The target is a base excision DNA repair protein of the HhH-GPD family from Actinomycetes, possibly a single domain of it: MESMRQMMTVLQRAIPDAGVWWPAETKFEILVGAVLVQNTTWTNTETALANLRTLDLLTPETFAAADSAVVQEAIRPSGYWRTKTVYLQTVTDWFLTTDTLAESMSDTQLRASLLGVKGVGEETADDILLYAYHRGVFIYDAYARRLLAAAGWGDYTTYAQARKACDERIRSEALSVEEYGLLHGLIVQAGKAARTAGGWQTYWPAIAGN

The starting binder is a 72-residue minibinder: MTEEEFDRLVARMTASIAHLVAAVRRRAATGGADDDDGDSDSSVKDEVPADELERRFAANVERLRRRYLPPQ

Here is the predicted structure of the unmutated complex.
Amino acid sequence: MESMRQMMTVLQRAIPDAGVWWPAETKFEILVGAVLVQNTTWTNTETALANLRTLDLLTPETFAAADSAVVQEAIRPSGYWRTKTVYLQTVTDWFLTTDTLAESMSDTQLRASLLGVKGVGEETADDILLYAYHRGVFIYDAYARRLLAAAGWGDYTTYAQARKACDERIRSEALSVEEYGLLHGLIVQAGKAARTAGGWQTYWPAIAGN
Amino acid sequence: MTEEEFDRLVARMTASIAHLVAAVRRRAATGGADDDDGDSDSSVKDEVPADELERRFAANVERLRRRYLPPQ
Repeated sequence: MESMRQMMTVLQRAIPDAGVWWPAETKFEILVGAVLVQNTTWTNTETALANLRTLDLLTPETFAAADSAVVQEAIRPSGYWRTKTVYLQTVTDWFLTTDTLAESMSDTQLRASLLGVKGVGEETADDILLYAYHRGVFIYDAYARRLLAAAGWGDYTTYAQARKACDERIRSEALSVEEYGLLHGLIVQAGKAARTAGGWQTYWPAIAGN
Repeated sequence: MTEEEFDRLVARMTASIAHLVAAVRRRAATGGADDDDGDSDSSVKDEVPADELERRFAANVERLRRRYLPPQ
């Protein structure tokens, strides 16, 4: 498959009812979700988010004032709750100081700023860029890297390796922010279907029609 | 925020707070008997006691009250 647009068309045909990609009411909720989902499931993340929402802790001001033990117990369903509490505190401080400046930052400047936050790696930073700040980026998570391998783009073992190899090529196709978001969700949902089919090496040729 | 809106917020919180505190009590009742030197974040003996956690939740609700319903 020669282009990401062609791959997206194949994926859309295979998963026509692709679901909601990142449901959230505010930018801050997206930042919190992006930290909480690290090394856990969306189900566990949603449980932790629901606890925080019910306790009125999903705003930057109420979170910043919250007792750490209260936060830890609320997010316990996501695992690593002591470490994630620290990460949430640092991302909250970043949001309170930087969110109003983000509009004037380039995509590169904003990404570099996010990467400077304790607890925010490349995947988390790119999730925040795409969903909270509507900056068009491709997400090189494990699902995407498996698809890239099956589609013949390369076998990338790390986020950074895949991004370095593929990002210029993908950006040249000028996908919209909405298309990047749809693509991310399609890749994750198709990855689940691929697992049932015996892996991407079986599934991708089957849906690509050759 | 009005006092009426804040009272509705607290009402929604109350069951969730009770549930979380009860979960802490349940873990303390079983984990205290099985003291474990193993994992850091999963160790029950490093948890805030349930009564203290309940006081911290109450303090958090009071901070929210001051934020949403200032004296002036």

The site is mostly helical, with a nonpolar patch (Leu55, Ala69, Val70), acidic residues (Asp56, Glu61, Asp67, Glu73) and basic ones (Arg76, Arg82). The binder presents two helices joined by a long, acidic loop. All structures and outcomes here are model predictions, untested by experiment. Each step introduces two mutations into the template, the best design so far, and is compared with it.

## Step 1: positions 24 and 57

With tyrosine in place of Val24 and aspartate in place of Phe57, predicted affinity decreases sharply. In the template, Val24 of the first helix rests against target Glu73, and Phe57 of the second covers target Leu55 and Val70. The variant cannot be placed reliably. Burying a charge on that nonpolar patch is probably costly, though the bulky tyrosine may also contribute.

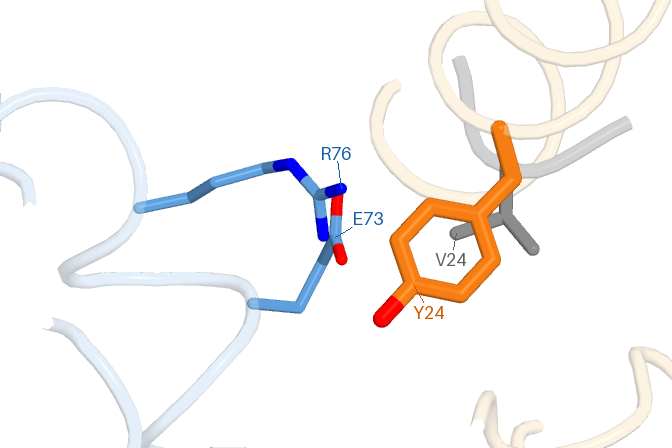
Tyrosine in place of Val24, overlaid on the template pose near target Glu73 and Arg76, with the old side chain gray, the new one orange and target residues blue. Each close-up shows one of several predicted models, with close polar atoms joined by dashes; the text counts only contacts that most of the models share.

## Step 2: positions 9 and 56

Arginine in place of Leu9 and asparagine in place of Arg56 give a much poorer predicted binder. Leu9 normally leans on target Asp56, while the binder's Arg56 lies across target Ala69 and forms a salt bridge with target Asp67. No dependable binding arrangement emerges, so the responsible mutation is unclear.

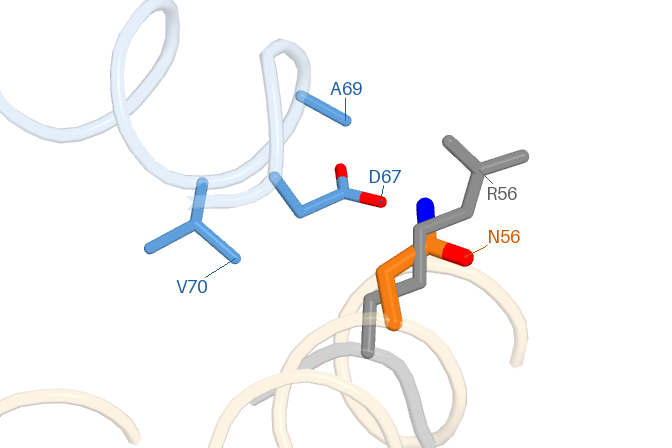
Asparagine in place of Arg56, with target Asp67, Ala69 and Val70.

## Step 3: positions 27 and 57

Tyrosine in place of both Arg27 and Phe57 brings a large predicted loss. The first mutation removes the charge that pairs with target Glu73, and the second adds a hydroxyl to the ring covering target Leu55 and Val70. Either could be harmful, but the variant's placement is too uncertain to tell.

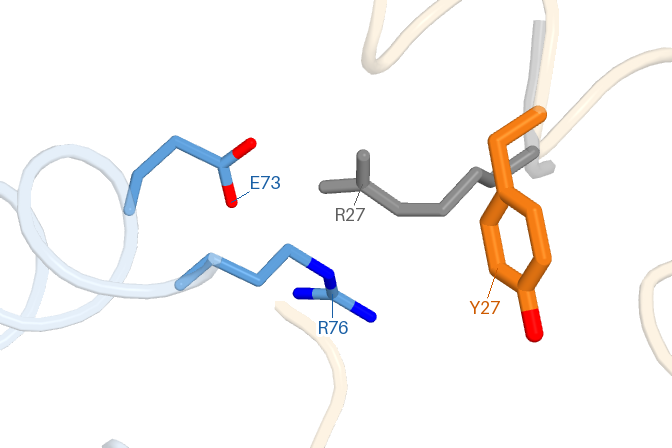
Tyrosine in place of Arg27, overlaid on the template pose beside target Glu73 and Arg76.

## Step 4: positions 43 and 46

Methionine in place of Ser43 and leucine in place of Asp46 decrease predicted affinity greatly. Both original loop residues only graze target Arg82. Met43 finds no lasting partner, while Leu46 settles on target Leu55 and Val70, and the binder docks differently. A greasy loop residue may compete with the helices for that patch.

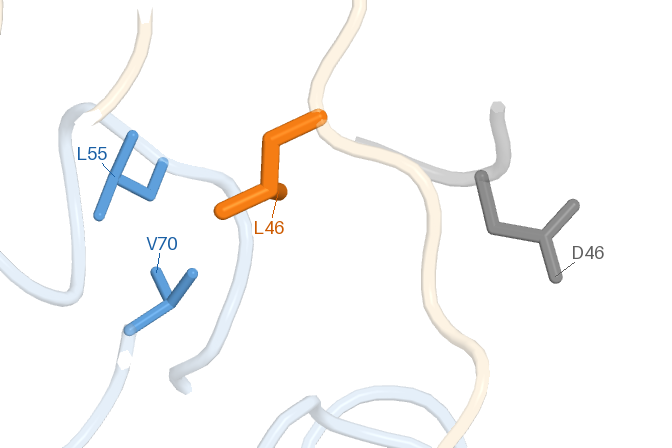
Leucine in place of Asp46 near target Leu55 and Val70, with the old binder overlaid on the new pose.

## Step 5: positions 16 and 60

With arginine in place of Ser16 and tyrosine in place of Asn60, predicted affinity increases. Arg16 keeps the serine's contact with target Thr54, extends to target Leu55 and hydrogen bonds to target Asn51. Where Asn60 only brushes the surface, Tyr60 rests on target Leu57 and hydrogen bonds to the target backbone at Leu55 and Asp56. Both longer side chains appear to bridge gaps, and the variant becomes the template.

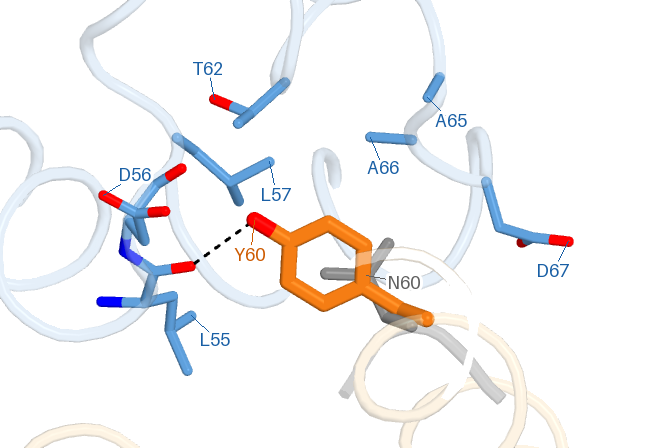
Tyrosine in place of Asn60, among target Leu55, Asp56, Leu57, Thr62, Ala65, Ala66 and Asp67.

## Step 6: positions 12 and 48

Lysine in place of Arg12 and leucine in place of Val48 leave predicted affinity about the same. Either basic residue merely skims target Thr54, and Leu48 sits more loosely on target Ala69 than valine does. These conservative mutations seem peripheral, and the template stands.

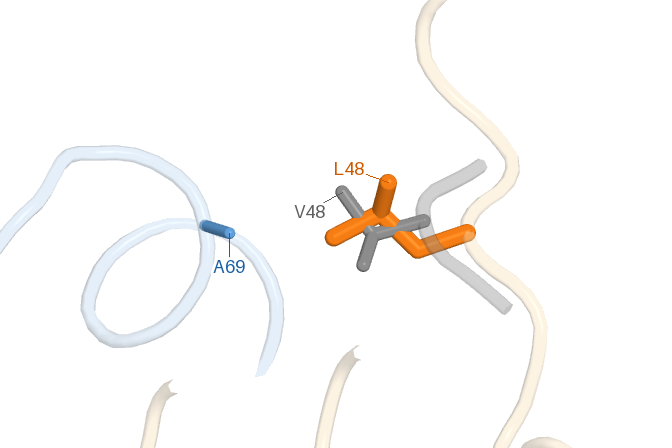
Leucine in place of Val48, beside target Ala69.

## Step 7: positions 47 and 57

Alanine in place of Glu47 and methionine in place of Phe57 make a poorer predicted binder. The loop loses its salt bridge to target Arg76, along with an unfavorable approach to target Glu73. Met57 retains target Val70 but not Leu55, and the binder's Leu53 leaves target Ala69. Thinner coverage of the nonpolar patch is a plausible cause.

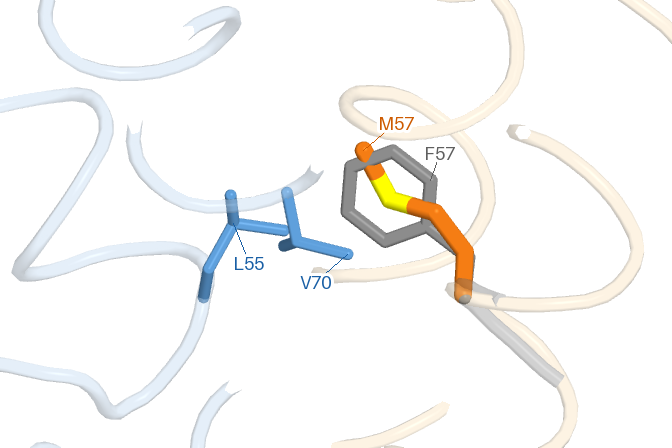
Methionine in place of Phe57, with target Leu55 and Val70.

## Step 8: positions 37 and 68

Arginine in place of both Asp37 and Tyr68 produces a large predicted loss. Asp37 hardly meets the target, whereas Arg37 lies against target Pro77 and hydrogen bonds to its backbone. Arg68 exchanges the tyrosine's packing and hydrogen bond at target Asp56 for a salt bridge, and the loop gains other contacts. These changes do not explain the result, although the missing ring may matter.

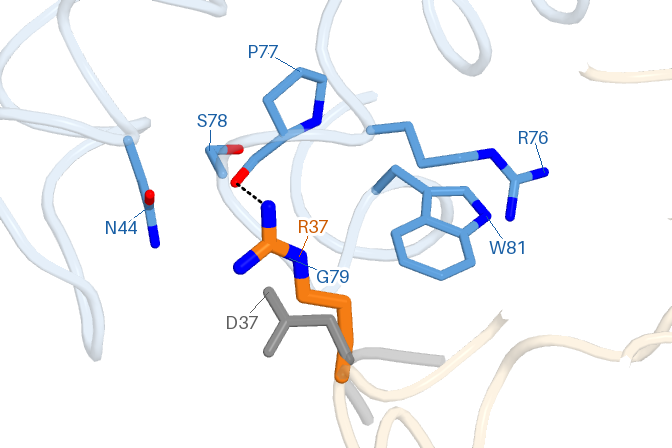
Arginine in place of Asp37, near target Asn44, Arg76, Pro77, Ser78, Gly79 and Trp81.

## Step 9: positions 17 and 67

Phenylalanine in place of Ile17 and histidine in place of Arg67 yield a predicted gain. Position 17 shifts its contact from target Leu55 to Val70, and the binder's Leu20 now reaches target Ala74. His67 rests on target Glu61, as the arginine does. The phenyl ring may seat the first helix more snugly, though its effect is not isolated. Both mutations enter the template.

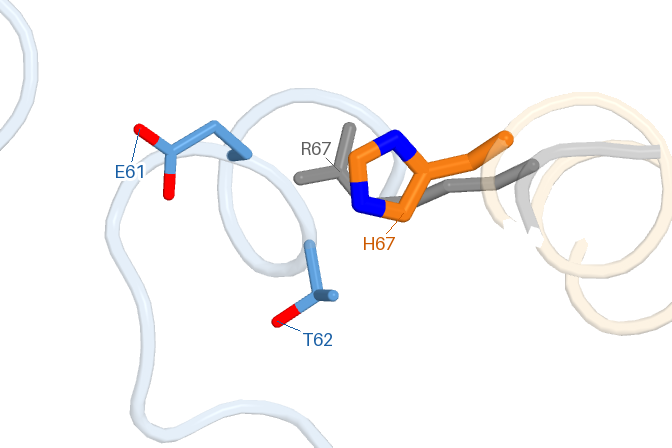
Histidine in place of Arg67, beside target Glu61 and Thr62.

## Step 10: positions 35 and 60

With lysine in place of both Asp35 and Tyr60, predicted affinity decreases steeply. Asp35 only grazes target Arg76 and Trp81, but Tyr60 bonds to the target backbone and fits against target Leu57, Ala65 and Ala66. The variant has no reliable docking position. Exchanging that well-seated ring for a flexible, charged chain is the likelier cause.

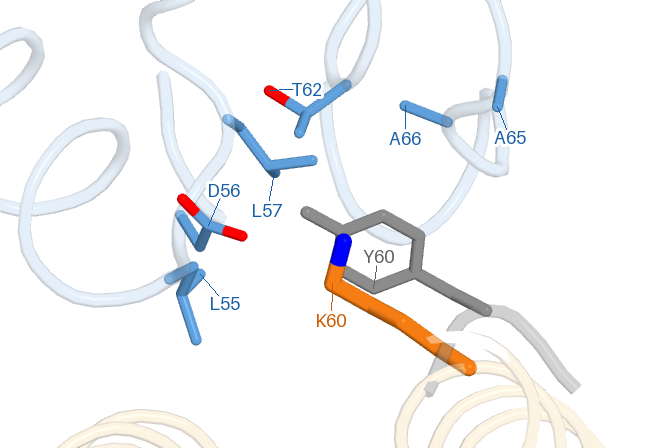
Lysine in place of Tyr60, with target Leu55, Asp56, Leu57, Thr62, Ala65 and Ala66.

## Step 11: positions 48 and 56

Isoleucine in place of both Val48 and Arg56 makes little difference to predicted affinity, so the template is kept. Both positions loosen from target Ala69, and Ile56 touches target Asp67 without a salt bridge. The binder's Phe17 adds contact with target Leu55, perhaps compensating. The salt bridge appears dispensable here, so its removal may not account for step 2.

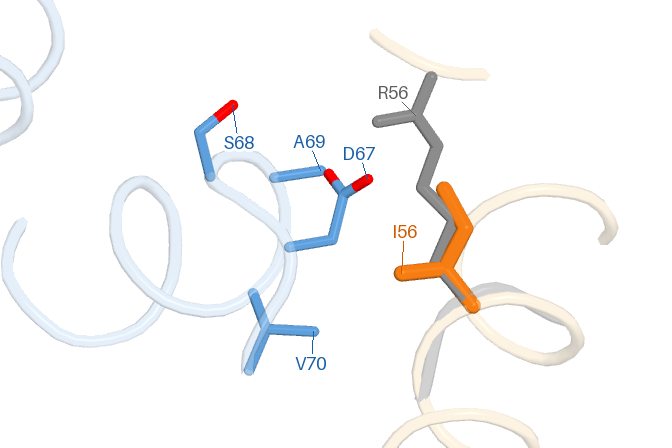
Isoleucine in place of Arg56, near target Asp67, Ser68, Ala69 and Val70.

## Step 12: positions 40 and 47

Arginine in place of both Ser40 and Glu47 gives neither a predicted gain nor a loss, and is not retained. Position 40 has no stable partner either way. Arg47 gives up the salt bridge to target Arg76 and only brushes target Arg82. Tolerance of this charge reversal suggests that Met57 is the costlier mutation in step 7.

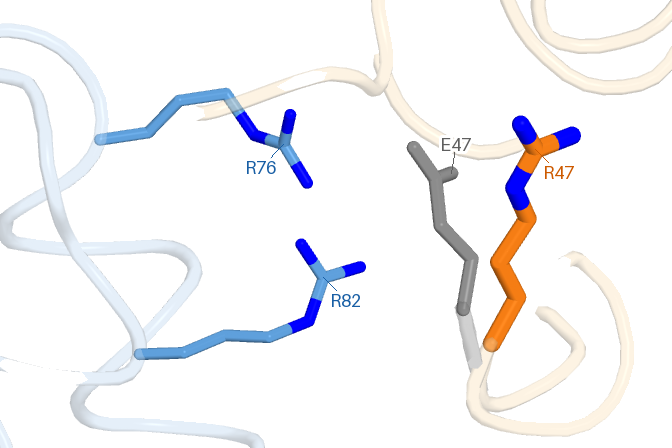
Arginine in place of Glu47, with target Arg76 and Arg82.

## Step 13: positions 9 and 53

Lysine in place of Leu9 and tryptophan in place of Leu53 decrease predicted affinity. Lys9 adds a salt bridge to target Asp56, and Trp53 covers target Ala69, Val70 and Glu73, as leucine does. However, the binder's Val48 and Arg56 lose target Ala69, and its Arg16 loses the hydrogen bond to target Asn51. The large indole may displace its neighbors.

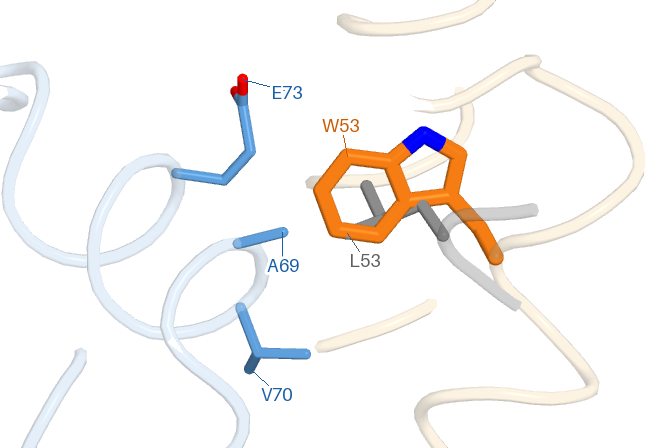
Tryptophan in place of Leu53, against target Ala69, Val70 and Glu73.

## Step 14: positions 46 and 47

With threonine in place of both Asp46 and Glu47, predicted affinity is essentially unchanged. Thr46, like aspartate, skims target Arg82, while Thr47 trades the salt bridge to target Arg76 for a hydrogen bond to Arg82. The binder's Asp37 and Lys45 also engage that arginine. The loop seems to have interchangeable polar contacts, and the template stays.

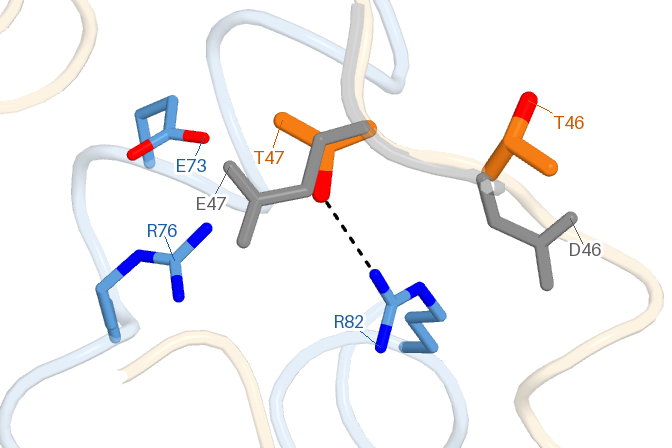
Threonine in place of Asp46 and Glu47, near target Glu73, Arg76 and Arg82.

## Step 15: positions 27 and 53

Alanine in place of Arg27 and phenylalanine in place of Leu53 result in a predicted loss. Ala27 cannot reach target Glu73, and Phe53 keeps target Ala69 and Glu73 but misses Val70. The binder's Leu20, Val24 and Val48 also lose contacts. The missing salt bridge and an ill-fitting ring could both contribute.

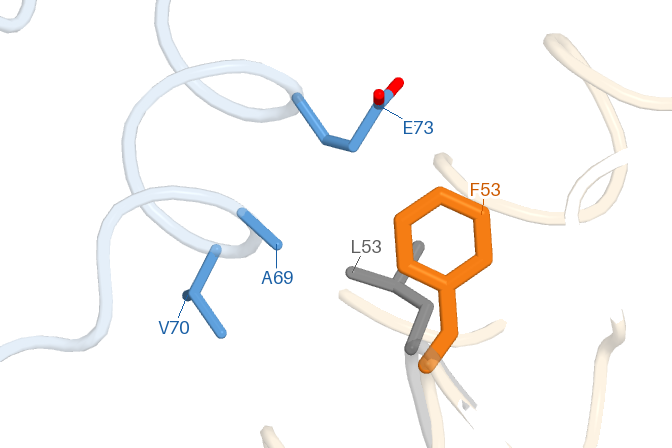
Phenylalanine in place of Leu53, with target Ala69, Val70 and Glu73.

## The resulting design

The best design is the template from step 9, carrying Arg16, Phe17, Tyr60 and His67: MTEEEFDRLVARMTARFAHLVAAVRRRAATGGADDDDGDSDSSVKDEVPADELERRFAAYVERLRRHYLPPQ

It is a far better predicted binder than the starting sequence, with a confidently modelled interface.

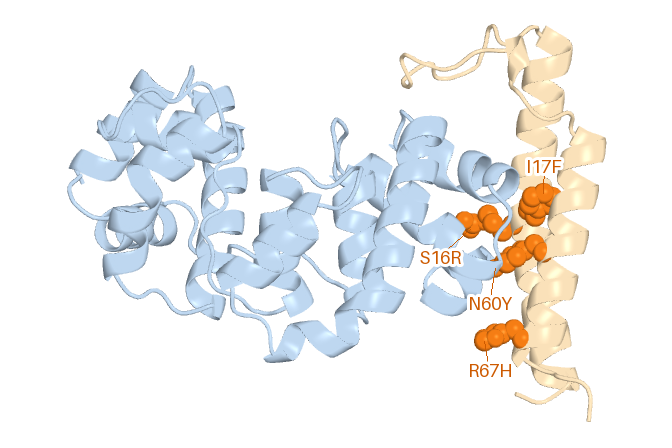
The whole complex, with the target pale blue, the binder pale orange and side chains that differ from the start as orange spheres.

## What the target wants

The predictions favor an interface carried by the two helices, although paired mutations make each preference an inference. At its center, the binder's Met13, Phe17, Leu53 and Phe57 give nonpolar cover to target Leu55, Ala69 and Val70. Around it, they favor long side chains with polar tips: Arg16 toward target Asn51, Arg27 toward target Glu73, Tyr60 toward the target backbone at Leu55 and Asp56, and Tyr68 toward the side chain of Asp56. Binder positions 12, 40, 47 and 48 appear tolerant.

The predictions argue against replacing Phe57, an aromatic ring at binder position 53, a basic residue at 9, 60 or 68, and large nonpolar residues at loop positions 43 and 46. On this surface, an added salt bridge is no assurance of a predicted gain, and close helical packing seems to count for more.